# Design review: a nanobody against a Carnobacterium glyoxalase family protein

The starting design is a 119-residue nanobody that sits against strands and loops near the C-terminus of its target, a glyoxalase family protein from Carnobacterium. All structures and binding outcomes here are computed predictions, and none has been measured.

Target sequence: MTQPIKGIFVNLPVKDLERSRDFFTQLDFNFDPLFTDETGSCMIIGENIYVMLLIEDYFKGFTHQAIADTSSQNEVIVTLLATSKAQVIELCEKAAAAGAEDQPVENTEKFMYYRRFKDLDGHLWEIMCFNMKEMK

Starting binder sequence: QVKLQESGGGLVQPGGSLRLSCASSVPIISFVVLGWYRQAPGKQRELVAGITSADLIEYADSVKGRFTISRDDAKNTVFLQMNSLTTEDTAVYYCNALQTASTRYEMYWGQGTQVTVSS

Predicted starting complex, target first:
Amino acid sequence: MTQPIKGIFVNLPVKDLERSRDFFTQLDFNFDPLFTDETGSCMIIGENIYVMLLIEDYFKGFTHQAIADTSSQNEVIVTLLATSKAQVIELCEKAAAAGAEDQPVENTEKFMYYRRFKDLDGHLWEIMCFNMKEMK
Amino acid sequence: QVKLQESGGGLVQPGGSLRLSCASSVPIISFVVLGWYRQAPGKQRELVAGITSADLIEYADSVKGRFTISRDDAKNTVFLQMNSLTTEDTAVYYCNALQTASTRYEMYWGQGTQVTVSS
Repeated sequence: MTQPIKGIFVNLPVKDLERSRDFFTQLDFNFDPLFTDETGSCMIIGENIYVMLLIEDYFKGFTHQAIADTSSQNEVIVTLLATSKAQVIELCEKAAAAGAEDQPVENTEKFMYYRRFKDLDGHLWEIMCFNMKEMK
Repeated sequence: QVKLQESGGGLVQPGGSLRLSCASSVPIISFVVLGWYRQAPGKQRELVAGITSADLIEYADSVKGRFTISRDDAKNTVFLQMNSLTTEDTAVYYCNALQTASTRYEMYWGQGTQVTVSS
């Protein structure tokens, strides 16, 4: 392969599609109406970066395997690169206000800042930014 | 093992231009941050220009409008185009790269390339 991959779709199972759309709308994410129906919604994260929110029965149809129990297991961490510490804080404060479970972290490096939360389906999100002036 | 190698430094007259290159032994798309830093004699190392994997670009105020950072992912190379050079730009220029996996990180520095602006 001589060309890098240009985009990503992350498929996440959700228990209540309308609830999840409302949650992420409160975080100021937008959805592509062309790829939204009763089985799923396409959340636009950035240029060529998408998260598909899929109802559990539809998601199971792809893999024929059980969905991980996020109440007792970790499946993945989705890490988003924000442009500033202010964006990290704003996004994570909106998530908490919309019902997310904040995940305490301790930031030890001056060149990076991050926070974590679990969304309403227990999916683990991490929002991170860098301070290039503090690279040492 | 990741290695960064700078090139393109040298002696140049005030008002002149140089183009620095930083070649990476691994694909640069794997780095979340790439940057150029410089250290003049008796001074601390400072940011010159940086670029993230999301193409967020930052310049030091002293070089803004004169320097341009760019990347060529196919060549695993990051560049610094330096125009309208002054004697205050004389320094060793270092390439920096940051990889992360969640909160874990590895930071890499090149050995540096000397830029001297002198008549």

Residues are numbered sequentially along each chain, not by an antibody scheme. The binder's Val32 and Val33 in CDR1, with Leu98, Thr100 and Met107 in CDR3, cover a hydrophobic patch that includes target Phe111, Phe130, Met132 and Met135. Framework residues Tyr37, Leu47 and Trp109 hold the target's tail. Around the edge, binder Glu58 forms a salt bridge with target Lys133, while binder Ser102 and Tyr105 hydrogen-bond to target Glu126 and Glu109, respectively.

Each variant is compared with the parent sequence, meaning the best design at that point.

## 1. Gly50Ser, Leu98Tyr and Tyr105Arg

Together, Gly50Ser, Leu98Tyr and Tyr105Arg are predicted to weaken binding greatly. Ser50 moves against target Met132, and Tyr98 reaches target Met112 but gives up Met135. Arg105 loses the tyrosine's contacts with target Glu109 and Phe111 and brings a positive charge close to target Arg116. The whole binder shifts. Charge repulsion and a hydroxyl in the hydrophobic patch are both plausible costs, though they cannot be separated here. The parent sequence stays.

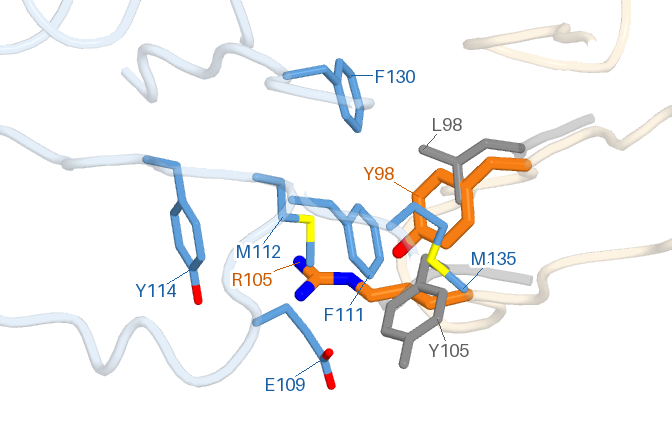
Tyr105Arg and Leu98Tyr near target Glu109, Phe111, Met112 and Phe130, with old side chains gray, new ones orange and target residues blue. Only one of the repeated predictions is pictured each time, with dashes for its possible hydrogen bonds; the text follows the consensus of the predictions, so the two can differ.

## 2. Leu56Ile and Leu98Lys

The binder bearing Leu56Ile and Leu98Lys is expected to stick to the target far worse than the parent sequence. In the parent, Leu56 touches target Thr83, and Leu98 lies among target Phe111, Phe130 and Met135. The variant cannot be placed reliably, so its contacts are unknown. Burying a charged lysine in that patch seems the likelier problem. Neither replacement is kept.

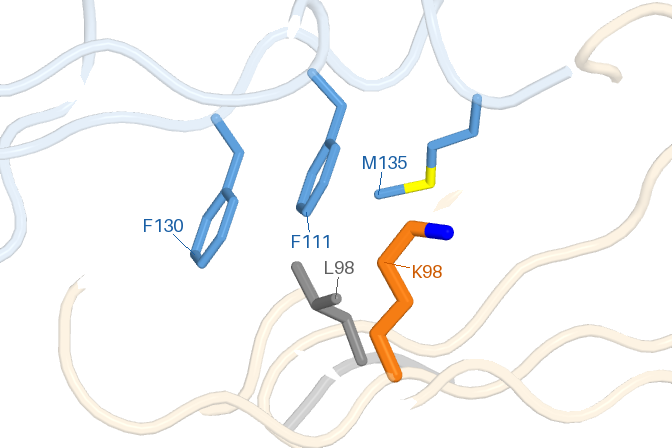
Leu98Lys with target Phe111, Phe130 and Met135.

## 3. Thr52Ser and Glu58Leu

Bearing Thr52Ser and Glu58Leu, the binder binds with about the same predicted strength. Serine, like threonine, only grazes target Met132. Leu58 exchanges the salt bridge to target Lys133 for nonpolar contact with Met132 and Lys133, which may be a roughly even trade. The parent sequence is retained.

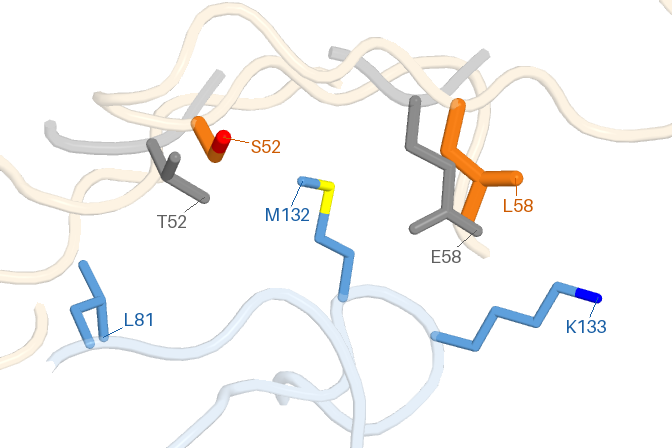
Glu58Leu and Thr52Ser beside target Leu81, Met132 and Lys133.

## 4. Val33Leu and Leu98Tyr

Val33Leu with Leu98Tyr sharply weakens modelled binding. Leu33 meets the same target residues as valine, and Tyr98 adds target Met112 to the leucine's partners. Elsewhere, binder Glu58 loses its salt bridge and binder Thr100 leaves target Phe130. The larger side chains may crowd the patch, or the tyrosine hydroxyl may be buried without a partner. Both replacements are dropped.

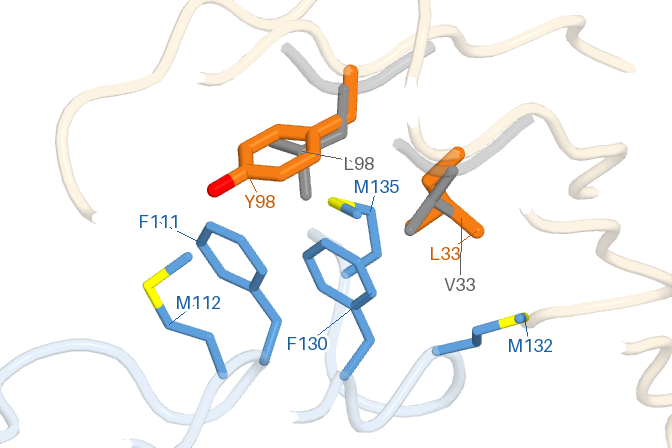
Leu98Tyr and Val33Leu among target Phe111, Met112, Phe130, Met132 and Met135.

## 5. Glu58Ile and Thr103Glu

The binder carrying Glu58Ile and Thr103Glu is predicted to stick about as well as the parent sequence. Ile58 rests on target Met132 and forfeits the salt bridge to Lys133. Glu103 stays against target Tyr114, adding a hydrogen bond to it and a salt bridge to target Arg116. Binder Trp109 also gains a hydrogen bond to the backbone of target Lys136. Gains and losses may cancel, or these peripheral contacts may count for little. Neither replacement goes forward.

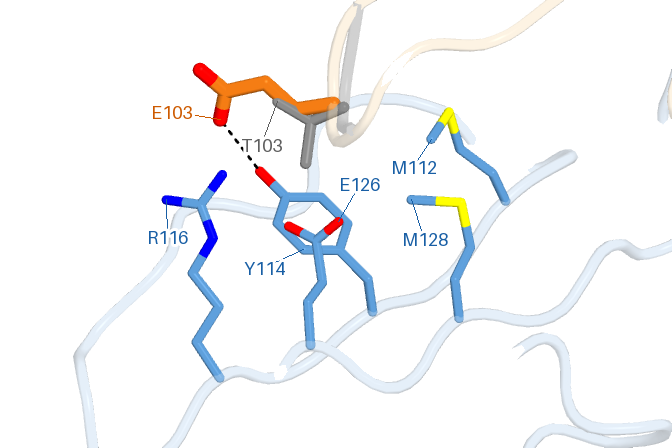
Thr103Glu near target Tyr114, Arg116 and Glu126.

## 6. Leu98Phe

With Leu98Phe alone, the binder is computed to bind less strongly. Phenylalanine touches target Phe111, Phe130 and Met135 just as leucine does, so the contacts do not explain the loss. The rigid ring may fit less comfortably in the loop as it stands. The parent sequence keeps Leu98.

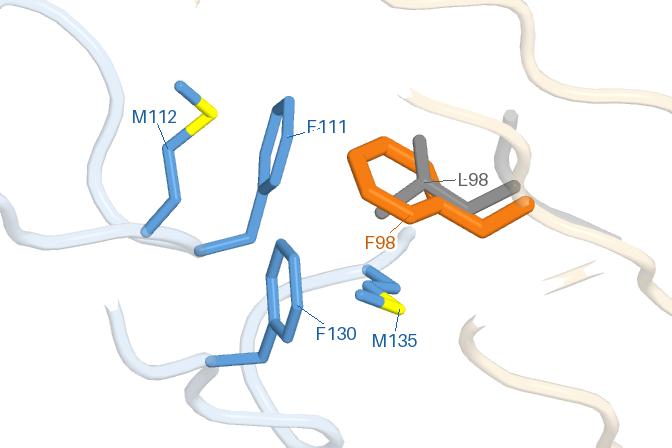
Leu98Phe with target Phe111, Met112, Phe130 and Met135.

## 7. Tyr105Phe

Tyr105Phe has essentially no effect on predicted binding. The ring still lies against target Glu109 and Phe111, but the hydrogen bond to Glu109 and the contact with Met112 disappear. This suggests that the hydroxyl adds little, as is common where water can supply an equivalent bond. Tyr105 remains.

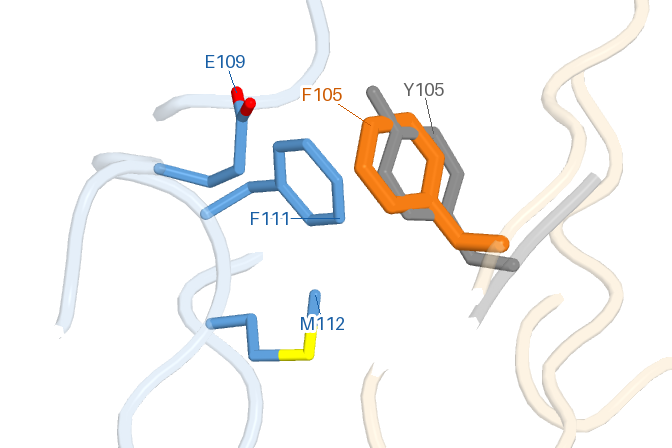
Tyr105Phe beside target Glu109, Phe111 and Met112.

## 8. Thr52Leu

The binder bearing Thr52Leu is expected to stick to the target better than the parent sequence. Threonine hardly reaches target Met132, whereas leucine settles against it. Binder Glu58 now touches that methionine too, and binder Ser102 gains a hydrogen bond to target Thr79. A longer nonpolar side chain probably covers Met132 in a way that neither threonine nor the serine of variant 3 can. Leu52 enters the parent sequence.

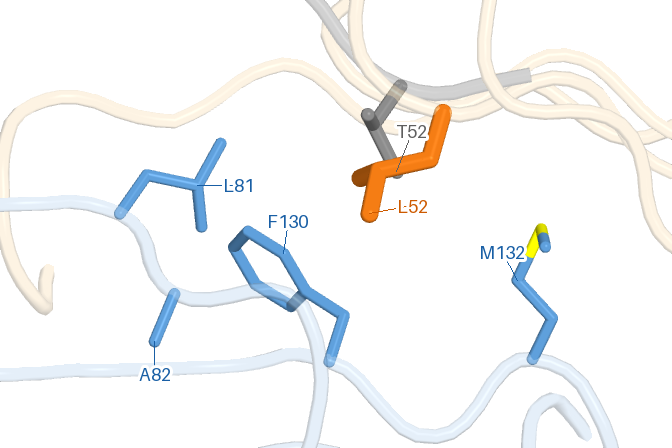
Thr52Leu near target Leu81, Phe130 and Met132.

## 9. Leu98Phe and Thr100Gly

Bearing Leu98Phe and Thr100Gly, the binder is predicted to bind more strongly. Phe98 keeps target Phe111, Phe130 and Met135 as partners. Gly100 largely withdraws from Phe130, which binder Leu52 now reaches. Binder Ser102 takes over from Thr103 against target Tyr114 and loses its bond to target Thr79.

Leu98Phe alone is unfavorable in variant 6, so context appears to matter. Glycine may give the loop room or flexibility to seat the ring. However, Thr100Gly is not tested alone, and Leu52 is also new since that comparison. Both replacements are carried forward.

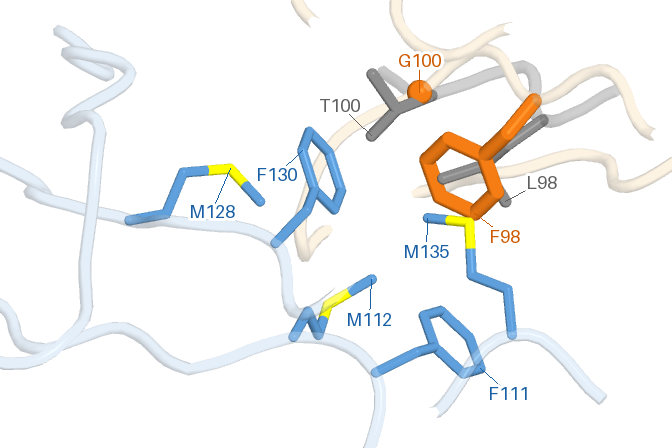
Leu98Phe and Thr100Gly with target Phe111, Met128, Phe130 and Met135.

## 10. Glu106Lys and Met107Ile

Glu106Lys with Met107Ile leaves computed binding about where it is. Position 106 makes no lasting contact with the target in either charge state. Ile107 covers target Phe111 and Met135 as methionine does, while binder Val33 slips off Met135. The result is consistent with a charge reversal outside the interface and a conservative exchange within it. The parent sequence is unchanged.

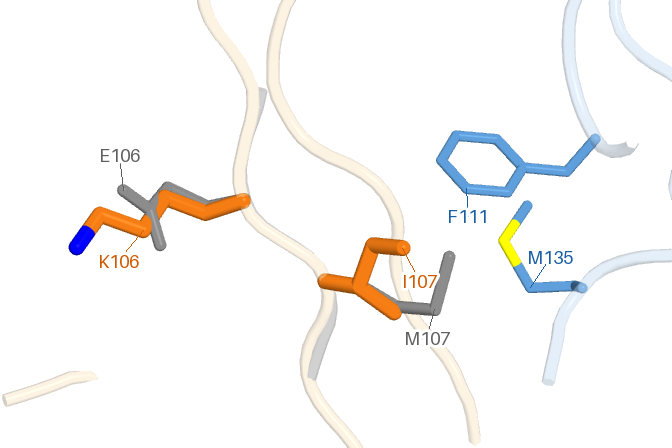
Met107Ile and Glu106Lys with target Phe111 and Met135.

## 11. Val33Gln and Ser102Met

The binder with Val33Gln and Ser102Met sticks worse than the parent sequence in the prediction. Gln33 retains target Met132 and Met135 but loses Phe130. Met102 lies against target Tyr114 and Glu126 without the serine's hydrogen bond to the latter. Either mismatch could be responsible: a polar amide on a hydrophobic surface, or a nonpolar chain beside a carboxylate. Although binder Leu52 gains contact with target Leu81, the variant is set aside.

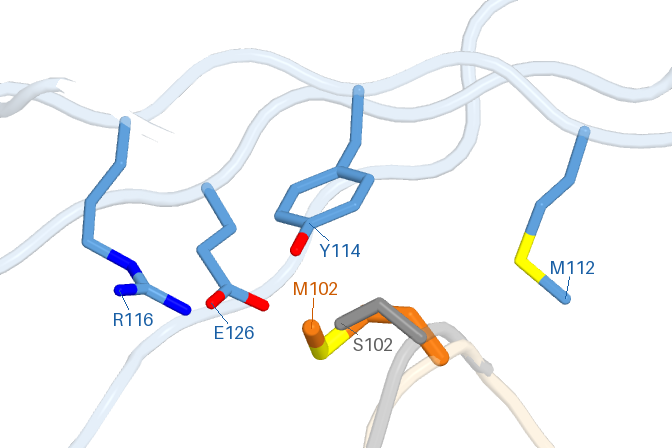
Ser102Met near target Tyr114, Arg116 and Glu126.

## 12. Val33Ile, Ser53Ala and Met107Ile

Carrying Val33Ile, Ser53Ala and Met107Ile, the binder is modelled to bind more strongly. Ile33 keeps the valine's branched shape and adds bulk against target Phe130, Met132 and Met135. Ala53, like serine, only brushes target Leu81. Ile107 holds target Phe111 and Met135 and extends to Lys136, whose backbone gains a hydrogen bond from binder Trp109.

Snugger hydrophobic packing is a reasonable inference. Met107Ile brings no gain alongside Glu106Lys in variant 10, but none of these replacements is isolated. All three join the parent sequence.

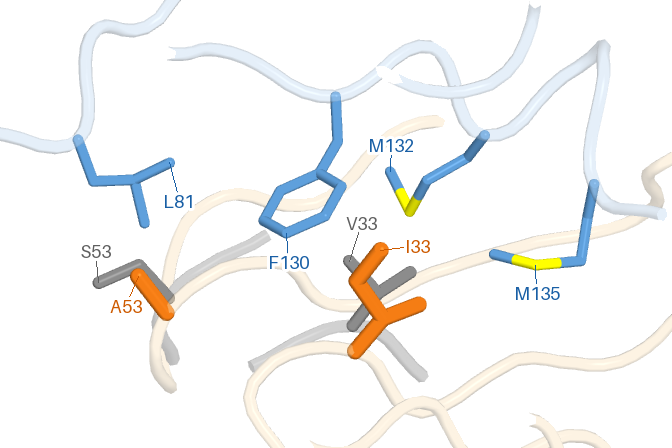
Val33Ile and Ser53Ala with target Leu81, Phe130, Met132 and Met135.

## 13. Asn96Leu, Phe98Trp and Thr103Tyr

Asn96Leu, Phe98Trp and Thr103Tyr together weaken predicted binding. Leu96 closes on target Met135, and Trp98 keeps the phenylalanine's partners. Tyr103 reaches target Ile77 and hydrogen-bonds to target Arg116 and Glu126. Meanwhile, binder Ile107 loses Met135, and binder Trp109 loses its backbone bond to target Lys136. The added bulk may disturb the target's tail, at a cost the new contacts do not repay. The parent sequence stands.

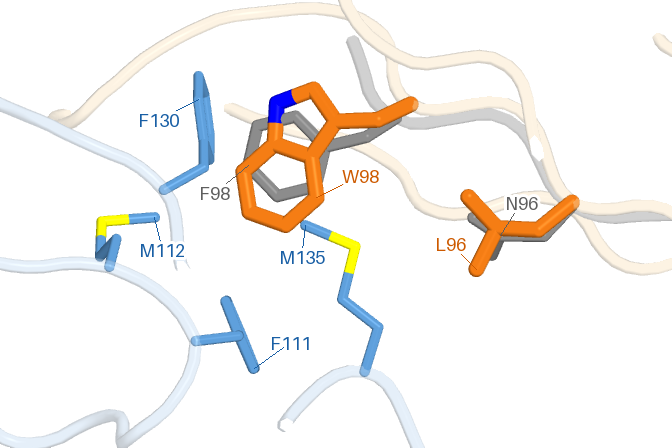
Phe98Trp and Asn96Leu among target Phe111, Met112, Phe130 and Met135.

## 14. Gly50Leu, Asn96Tyr and Phe98Tyr

The binder bearing Gly50Leu, Asn96Tyr and Phe98Tyr is expected to stick far worse than the parent sequence. Leu50 presses on target Met132 and Met135, Tyr96 also meets Met135, and Tyr98 loses target Met112. Binder Ile33 and Leu47 come away from Met132, and binder Tyr37 no longer bonds to its backbone. The large newcomers probably push the tail out of place, and the hydroxyl at 98 may add a penalty. None is kept.

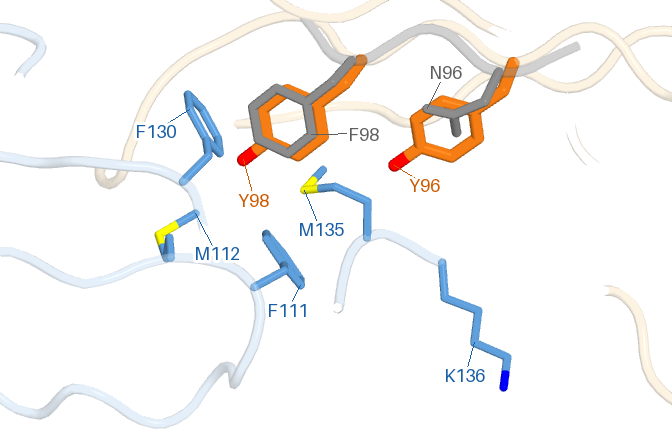
Phe98Tyr and Asn96Tyr near target Phe111, Phe130, Met135 and Lys136.

## 15. Gly100Asn

With the Gly100Asn replacement, the binder is computed to bind much less strongly. Glycine skims target Phe130, while asparagine finds no stable partner. Binder Phe98 loses target Met112 and binder Ser102 loses target Tyr114, although binder Tyr105 gains a hydrogen bond to target Lys136. These scattered changes suggest that the loop, at least with Phe98 present, depends on glycine's small size or backbone freedom. Gly100 stays.

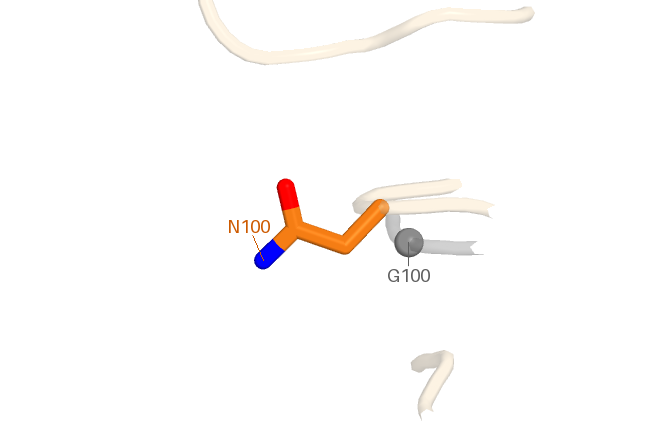
Gly100Asn, with no target residue near enough to be drawn.

## 16. Glu58Ser, Ala101Tyr and Ile107Arg

Glu58Ser, Ala101Tyr and Ile107Arg in combination greatly weaken predicted binding. Ser58 loses the salt bridge to target Lys133, which pairs with binder Asp61 instead. Tyr101 keeps the alanine's contact with target Met128 and adds Thr79. Arg107 bonds to the backbone of target Lys136 but abandons Phe111 and Met135, and binder Tyr37 loses its bond to target Met132. Uncovering the hydrophobic patch is a likely cost, though the blame cannot be apportioned. The parent sequence is retained.

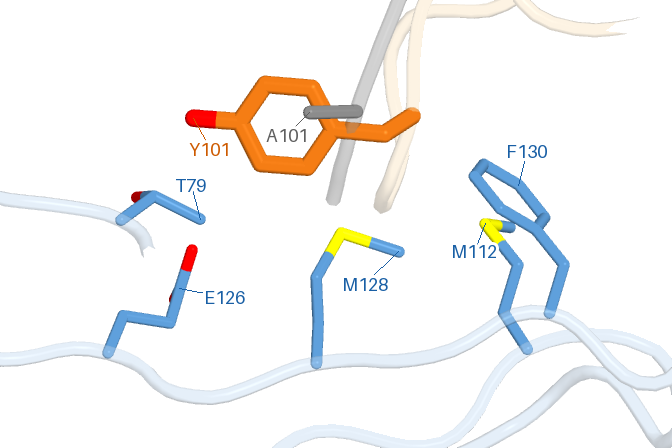
Ala101Tyr near target Thr79, Met128 and Phe130.

## The resulting design and what the target favors

The best design overall is variant 12, which carries Val33Ile, Thr52Leu, Ser53Ala, Leu98Phe, Thr100Gly and Met107Ile. It is predicted to bind far better than the starting design, and its interface is modelled with confidence.

Final binder sequence: QVKLQESGGGLVQPGGSLRLSCASSVPIISFVILGWYRQAPGKQRELVAGILAADLIEYADSVKGRFTISRDDAKNTVFLQMNSLTTEDTAVYYCNAFQGASTRYEIYWGQGTQVTVSS

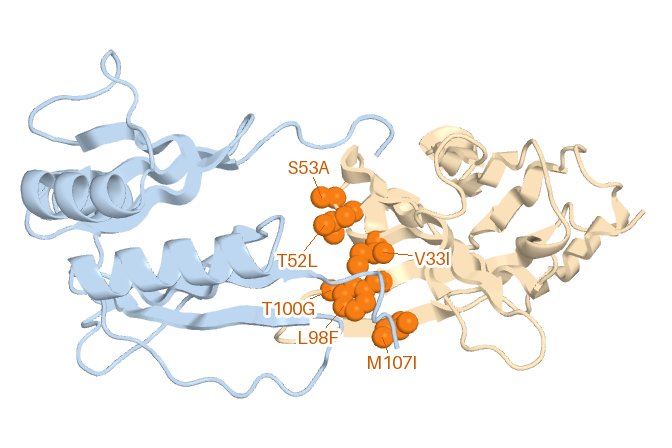
The final complex, with the target pale blue, the binder pale orange and side chains that differ from the start as orange spheres.

The predictions favor close hydrophobic coverage of target Phe111, Phe130, Met132 and Met135, supplied by binder Ile33, Leu52, Phe98 and Ile107. Only leucine at 52 is shown to help on its own. Phenylalanine at 98 is favored in the company of Gly100 and Leu52, so these are best kept together. The binder's framework residues Tyr37, Leu47 and Trp109 hold the target's tail, and the improved designs all preserve the bond from Tyr37 to its backbone.

The rim looks more forgiving. Binder position 105 accepts phenylalanine or tyrosine, and variants with leucine or isoleucine at 58 break even. Serine at 102 suits target Glu126, although its contribution is not isolated.

The predictions disfavor variants with charged or polar side chains at binder positions 33, 98 or 107, including every one with Tyr98. They also disfavor asparagine at 100 and combinations that add bulk at 50, 96 and 98. Most of this evidence comes from grouped replacements, but it points toward nonpolar side chains just large enough to cover the patch without displacing the target's tail.